# Substitutions in a minibinder against a Frankiaceae Clp amino terminal domain-containing protein

Target sequence: MPARFTPDARYVIETSQAEALRLGHGSIRTEHILLALIHEEAGEAGEVLRSLGVTARAARLLAEELGGADQNTLGRTLPFTPRVRKVLEGSLREATDHGHERISAAHLLLALFHEDVRGGHDLLTQLGVDPSQVRSQVEAALASPPAGP

Starting binder, in which the substitutions are made: QSSEKFTDEDWKELRFILVARFIIDNNYSNKSDEKLIEIFEKQAKNYPGDYDYDSEEFLKFYKQA

Predicted starting complex, target first:
């Protein structure tokens, strides 16, 4: 079966659920995707976020402040929110627009900032990071050949 | 066409990723194939997409990952 998601994208997806469960949240929300993207296993996406000063501690505190921690989530997997579903679909568009066959963590990060999602843009602003700088650096990384001839 | 939308295969892959992680995090990795299929079938209802059982494909995904 062909894999649509790269290993770093798979990591982000599964870790988003783990973060939501750890927080006692009943669904996978955009802040859980952001938390997962900050990890080293998210590759270039995580490096961009960390280089711009996004820390896991600050992002976790923000996710805790957004609330919803009284959900009973024991013994089950979690659904995506409608906003996260838009992020997932937007990441396919990002991969296609860049001429890539597989969805990476970087495509997920770009999709998180789509205007129609809004959740990711607001999260970075609250963390004191300019979303346009994140977008610019991720776009540059995706456009550059990692190993020239 | 389907250029901007996930296919049933895309939603299936997402379902596989999340259920596999759920199995690992709950220490179910040592369960029989039959039990893993039961877990998959119960948990997969939380995700959009087709309702057909992909249990054989899930086991291949889980054991290759």
């Amino acid at each position: 079966m062909p894999a649509r998601f790269t290993p770093d994208a798979r990591y982000v997806i599964e870790t988003s659920q783990a973060e939501a469960l750890r927080l006692g949240h009943g669904s996978i929300r955009t802040e859980h995707i952001l938390l997962a993207l900050i990890h080293e296993e998210a590759g270039e996406a995580g490096e961009v976020l960390r280089s711009l000063g996004v820390t896991a501690r600050a992002a976790r505190l923000l996710a805790e402040e957004l609330g919803g921690a009284d959900q009973n989530t024991l013994g089950r997997t979690l659904p995506f929110t409608p906003r996260v579903r838009k992020v997932l679909e937007g990441s396919l568009r990002e991969a296609t627009d860049h001429g890539h066959e597989r969805i990476s963590a970087a495509h997920l990060l770009l999709a998180l900032f789509h205007e129609d999602v809004r959740g990711g843009h607001d999260l970075l602003t609250q963390l004191g990071v300019d979303p346009s700088q994140v977008r610019s650096q991720v776009e540059a990384a995706l456009a550059s050949p990692p190993a020239g001839p | 066409q389907s250029s901007e939308k996930f296919t049933d295969e895309d939603w299936k892959e997402l379902r596989f990723i999340l259920v596999a992680r759920f199995i690992i995090d709950n220490n179910y990795s040592n369960k029989s194939d039959e039990k893993l299929i039961e877990i998959f079938e119960k948990q997969a209802k939380n995700y959009p997409g087709d309702y057909d059982y992909d249990s054989e494909e899930f086991l291949k995904f889980y054991k290759q990952a």

All structures and effects on binding are computed predictions, not measurements.

## S to K at position 3, E to D at 4, F to L at 6, F to W at 22

The predicted effect of this step is improved target engagement, and it becomes the baseline. In the binder's opening loop, L6 gives up target F5 and I103 but gains a backbone hydrogen bond to E89, while positions 3 and 4 remain peripheral. In helix 1, W22 still packs against target G75 to T77 and adds a hydrogen bond to the R76 backbone, which phenylalanine cannot donate. Either new bond may help.

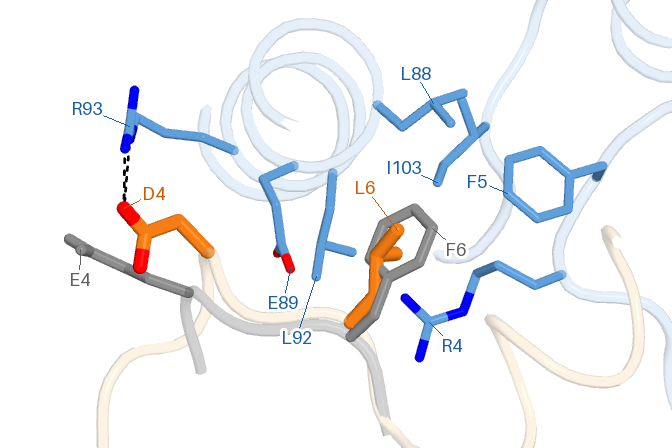
F to L at position 6 and E to D at 4 near target E89, L92 and R93, with old side chains gray, new ones orange and target residues blue. In every panel, a dashed line is a polar contact in that particular model; only those that persist from model to model count as bonds in the text.

## D to P at position 4, K to V at 5, L to K at 18, E to F at 57

According to the prediction, this variant holds the target far less well. Binder L18, in helix 1, lies against hydrophobic target I13, I28 and F80. Lysine loses the first two and brings charge to a greasy site, a plausible cost. New packing by binder P4 and F57 does not compensate.

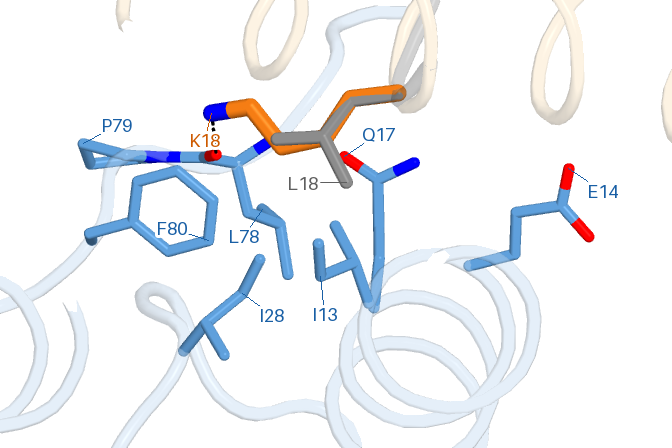
L to K at position 18 near target I13, I28 and F80.

## K to N at position 5, E to R at 13, L to I at 18, V to A at 19

These substitutions should make binding much weaker, and the model cannot place the binder reliably. In the baseline, binder E13 in helix 1 hydrogen-bonds to the backbone of target R4 and F5. Arginine probably suits those backbone amides poorly, though the cause is not isolated.

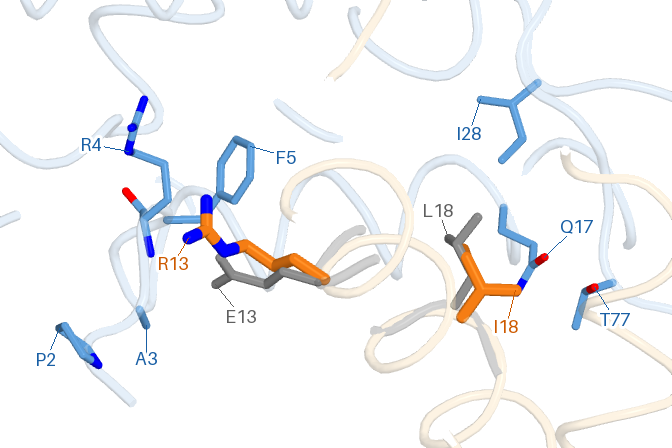
L to I at position 18 and E to R at 13, overlaid on the baseline pose near target R4, F5 and I28.

## K to E at position 5, V to I at 19

This step brings a predicted affinity gain, and both substitutions enter the baseline. Binder position 5 only grazes target E89 and L92, and position 19 only grazes T77, before and after. The contacts do not explain the gain.

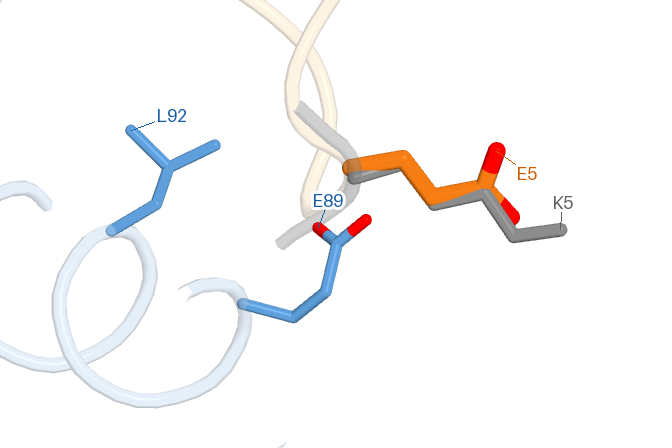
K to E at position 5 near target E89 and L92.

## Q to S at position 1, R to K at 21

This variant is likely on par with the baseline, which is kept. The binder's first residue has no lasting contact either way. In helix 1, K21 lies against target E14 as arginine does, preserving a positive charge beside an acid.

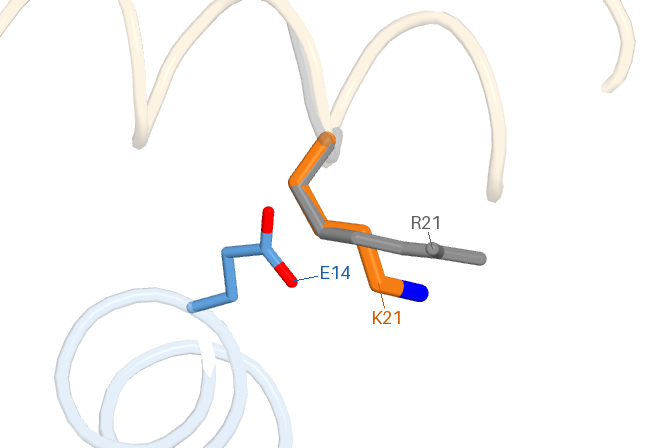
R to K at position 21 beside target E14.

## E to D at position 9, R to K at 21

This design is expected to bind about as well as the baseline and is not adopted. Either acid at position 9, in helix 1, merely brushes target M1, and lysine again keeps the contact with target E14.

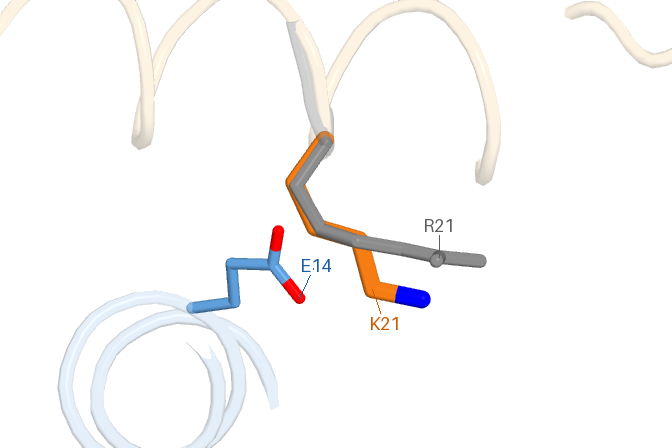
R to K at position 21 with target E14.

## W to R at position 11, F to L at 16, Q to Y at 43, N to Y at 46

Predicted engagement is greatly reduced, with no dependable bound arrangement. In the baseline, binder W11 covers target F80, R85, L88 and E89, and F16 meets M1. From helix 2, binder Q43 and N46 hydrogen-bond to the target loop around T77. Tyrosines may be too bulky for those bonds, and arginine is a poor replacement for a broad aromatic face.

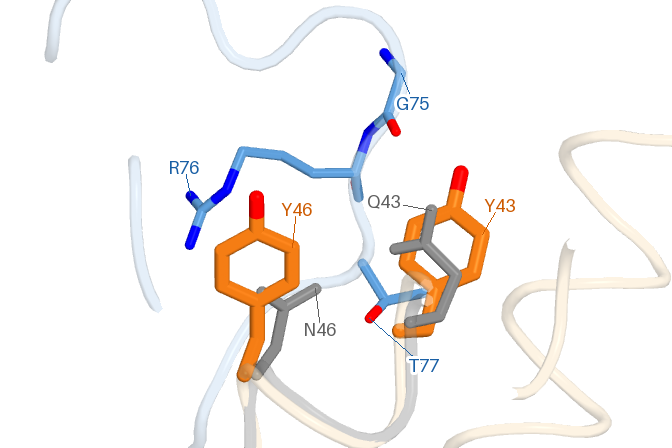
Q to Y at position 43 and N to Y at 46, overlaid on the baseline pose near target G75, R76 and T77.

## D to M at position 10, I to V at 19

The model makes this binder worse at holding the target. Binder D10, in helix 1, forms a salt bridge with target R4; methionine packs against R4 and L92 but cannot pair charges. Binder W11 also loses target L88 and E89. Valine reverses an earlier substitution and may share the cost.

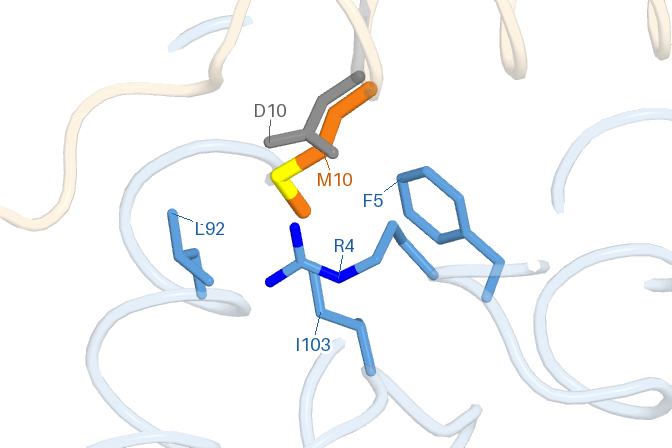
D to M at position 10 near target R4 and L92.

## E to D at position 5, R to K at 21

These substitutions should leave binding about the same, and the baseline stands. Binder D5 sits close to the like charge of target E89 without an evident net penalty, while K21 stays against target E14.

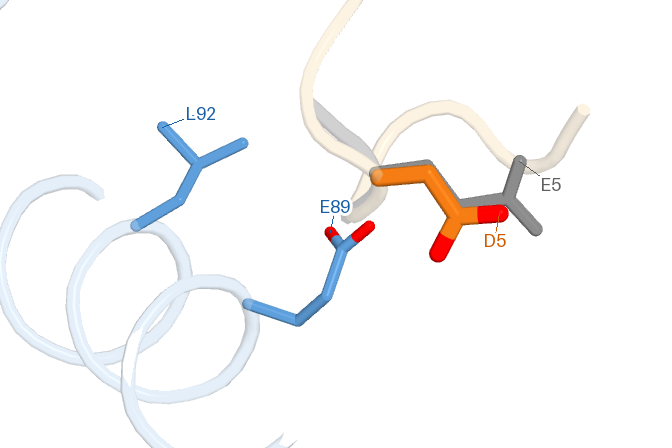
E to D at position 5 near target E89 and L92.

## D to A at position 10, R to N at 21

The pair gives a large predicted affinity loss. Alanine forfeits the salt bridge to target R4, and asparagine meets target E14 without a complementary charge. Binder L6 also loses its hydrogen bond to target E89. Removing both charges plausibly explains the drop.

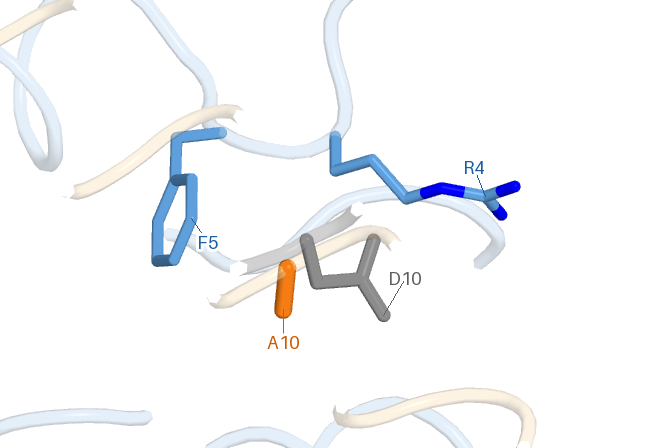
D to A at position 10 near target R4 and F5.

## D to P at position 4, L to M at 6, I to A at 17, A to I at 65

This is likely a poorer binder than the baseline. Binder M6 reaches target F5 but loses L88 and the hydrogen bond to E89. In helix 1, A17 no longer reaches target I13, so thinner hydrophobic packing may contribute. Binder P4 rests on target T96, and the terminal I65 makes no stable contact.

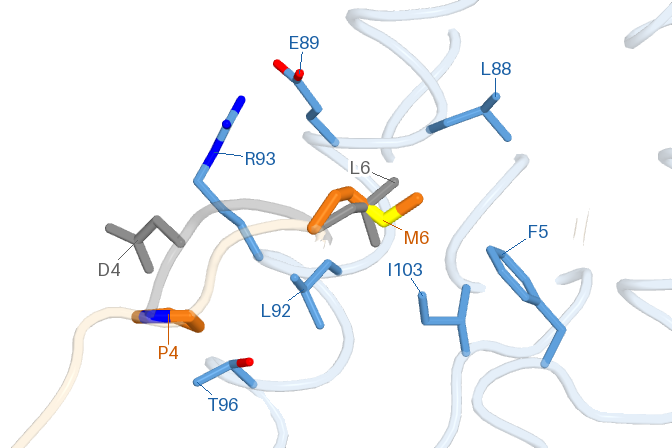
L to M at position 6 and D to P at 4 near target L88, E89 and T96.

## Q to F at position 1, L to M at 6, L to P at 14, N to M at 46

This variant is modelled as a much weaker binder, and its position on the target shifts. Binder L14 normally nestles among target F5, I13, F80 and L88; proline loses I13 and L88 and probably distorts helix 1. Binder M46 also gives up the hydrogen bonds to target T77, and M6 loses L92.

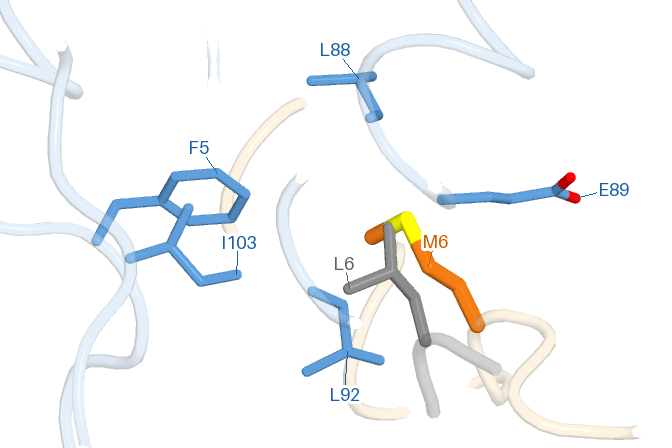
L to M at position 6 near target L88, E89 and L92.

## E to K at position 5, D to H at 10, L to V at 14, F to K at 16

Computed engagement falls sharply. The shorter V14 misses target L88, and binder H10 trades the R4 salt bridge for a hydrogen bond to the target P2 backbone. Binder K16 leaves target M1, and K5 undoes an earlier substitution. Several losses may add together.

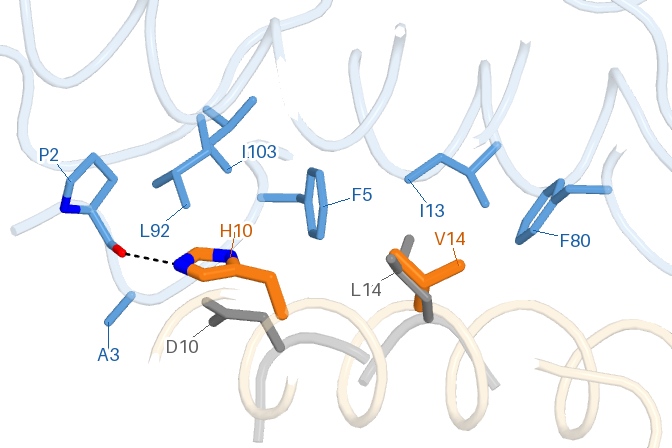
L to V at position 14 and D to H at 10 near target P2, F5, I13 and F80.

## L to A at position 14, Q to T at 43

The prediction is a weaker hold on the target. Alanine keeps target F5 and F80 but loses I13 and L88. Threonine, apparently too short, loses the hydrogen bonds to target G75 and T77. The decline is milder than in the valine variant, suggesting that the accompanying substitutions matter there.

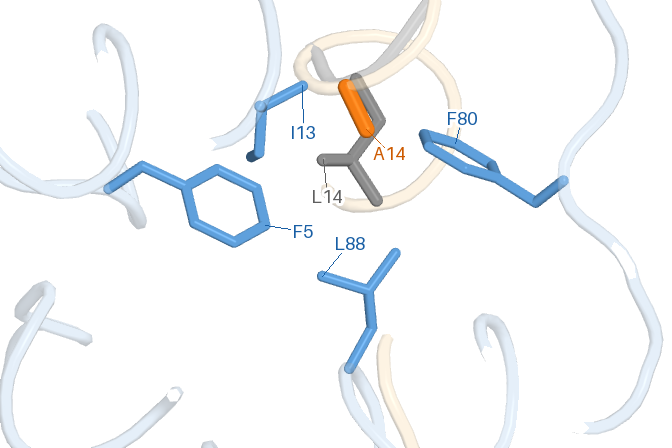
L to A at position 14 among target F5, I13, F80 and L88.

## K to S at position 3, E to D at 13, L to I at 14, I to V at 19

This step should weaken binding greatly. Binder D13 keeps its charge but loses the hydrogen bonds to the target R4 and F5 backbone, so reach appears important. Isoleucine, like every replacement at position 14, misses target L88. Positions 3 and 19, both reverted, remain peripheral.

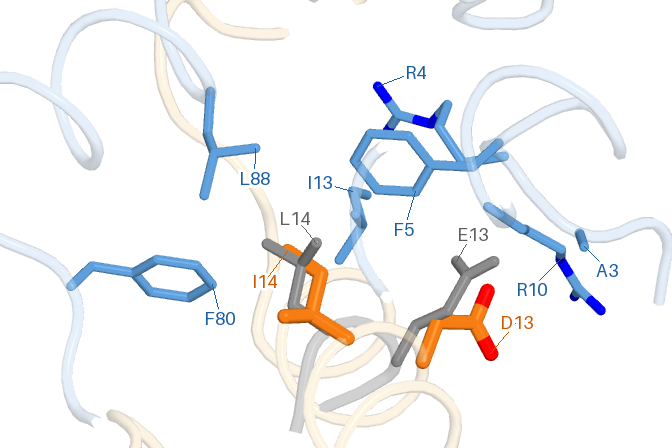
L to I at position 14 and E to D at 13 near target R4, F5 and L88.

## K to P at position 3, L to A at 18, Y to F at 47, Q to S at 64

Predicted affinity drops steeply. Binder A18 abandons packing against target I13, I28 and F80. In the loop after helix 2, F47 lacks the tyrosine hydroxyl and loses the hydrogen bonds to target T77 and L78. These losses seem likelier causes than positions 3 and 64, which have little or no contact.

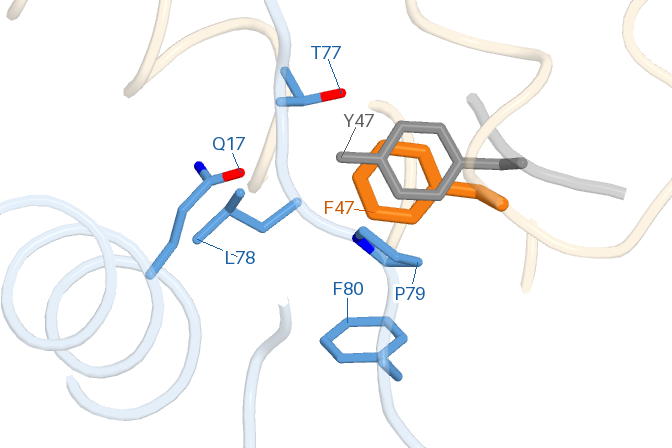
Y to F at position 47 near target T77, L78 and F80.

## What the predictions favor

The best design carries K3, D4, E5, L6, I19 and W22 from the first and fourth steps, and has a confidently modelled interface.

Final binder: QSKDELTDEDWKELRFILIARWIIDNNYSNKSDEKLIEIFEKQAKNYPGDYDYDSEEFLKFYKQA

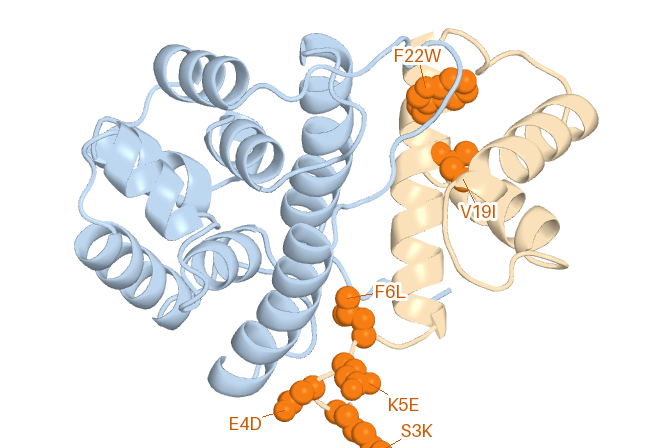
The final complex, with the target pale blue, the binder pale orange and side chains differing from the start as orange spheres.

Because substitutions come in groups, individual preferences are inferences. The predictions favor hydrophobic coverage of target F5, I13, I28, F80, L88 and L92, supplied by binder L6, W11, L14, I17 and L18. Leucine appears to fit best at positions 14 and 18.

Around this core, they favor binder D10 against target R4, the full reach of binder E13 to the target R4 and F5 backbone, and arginine or lysine at position 21 beside target E14. The target loop from G75 to L78 appears to want hydrogen-bonding partners, provided by binder W22, Q43, N46 and Y47.

The predictions disfavor small or charged side chains in the core, proline within helix 1, loss of the complementary charges, and shortening or removing the polar groups that reach the target's backbone.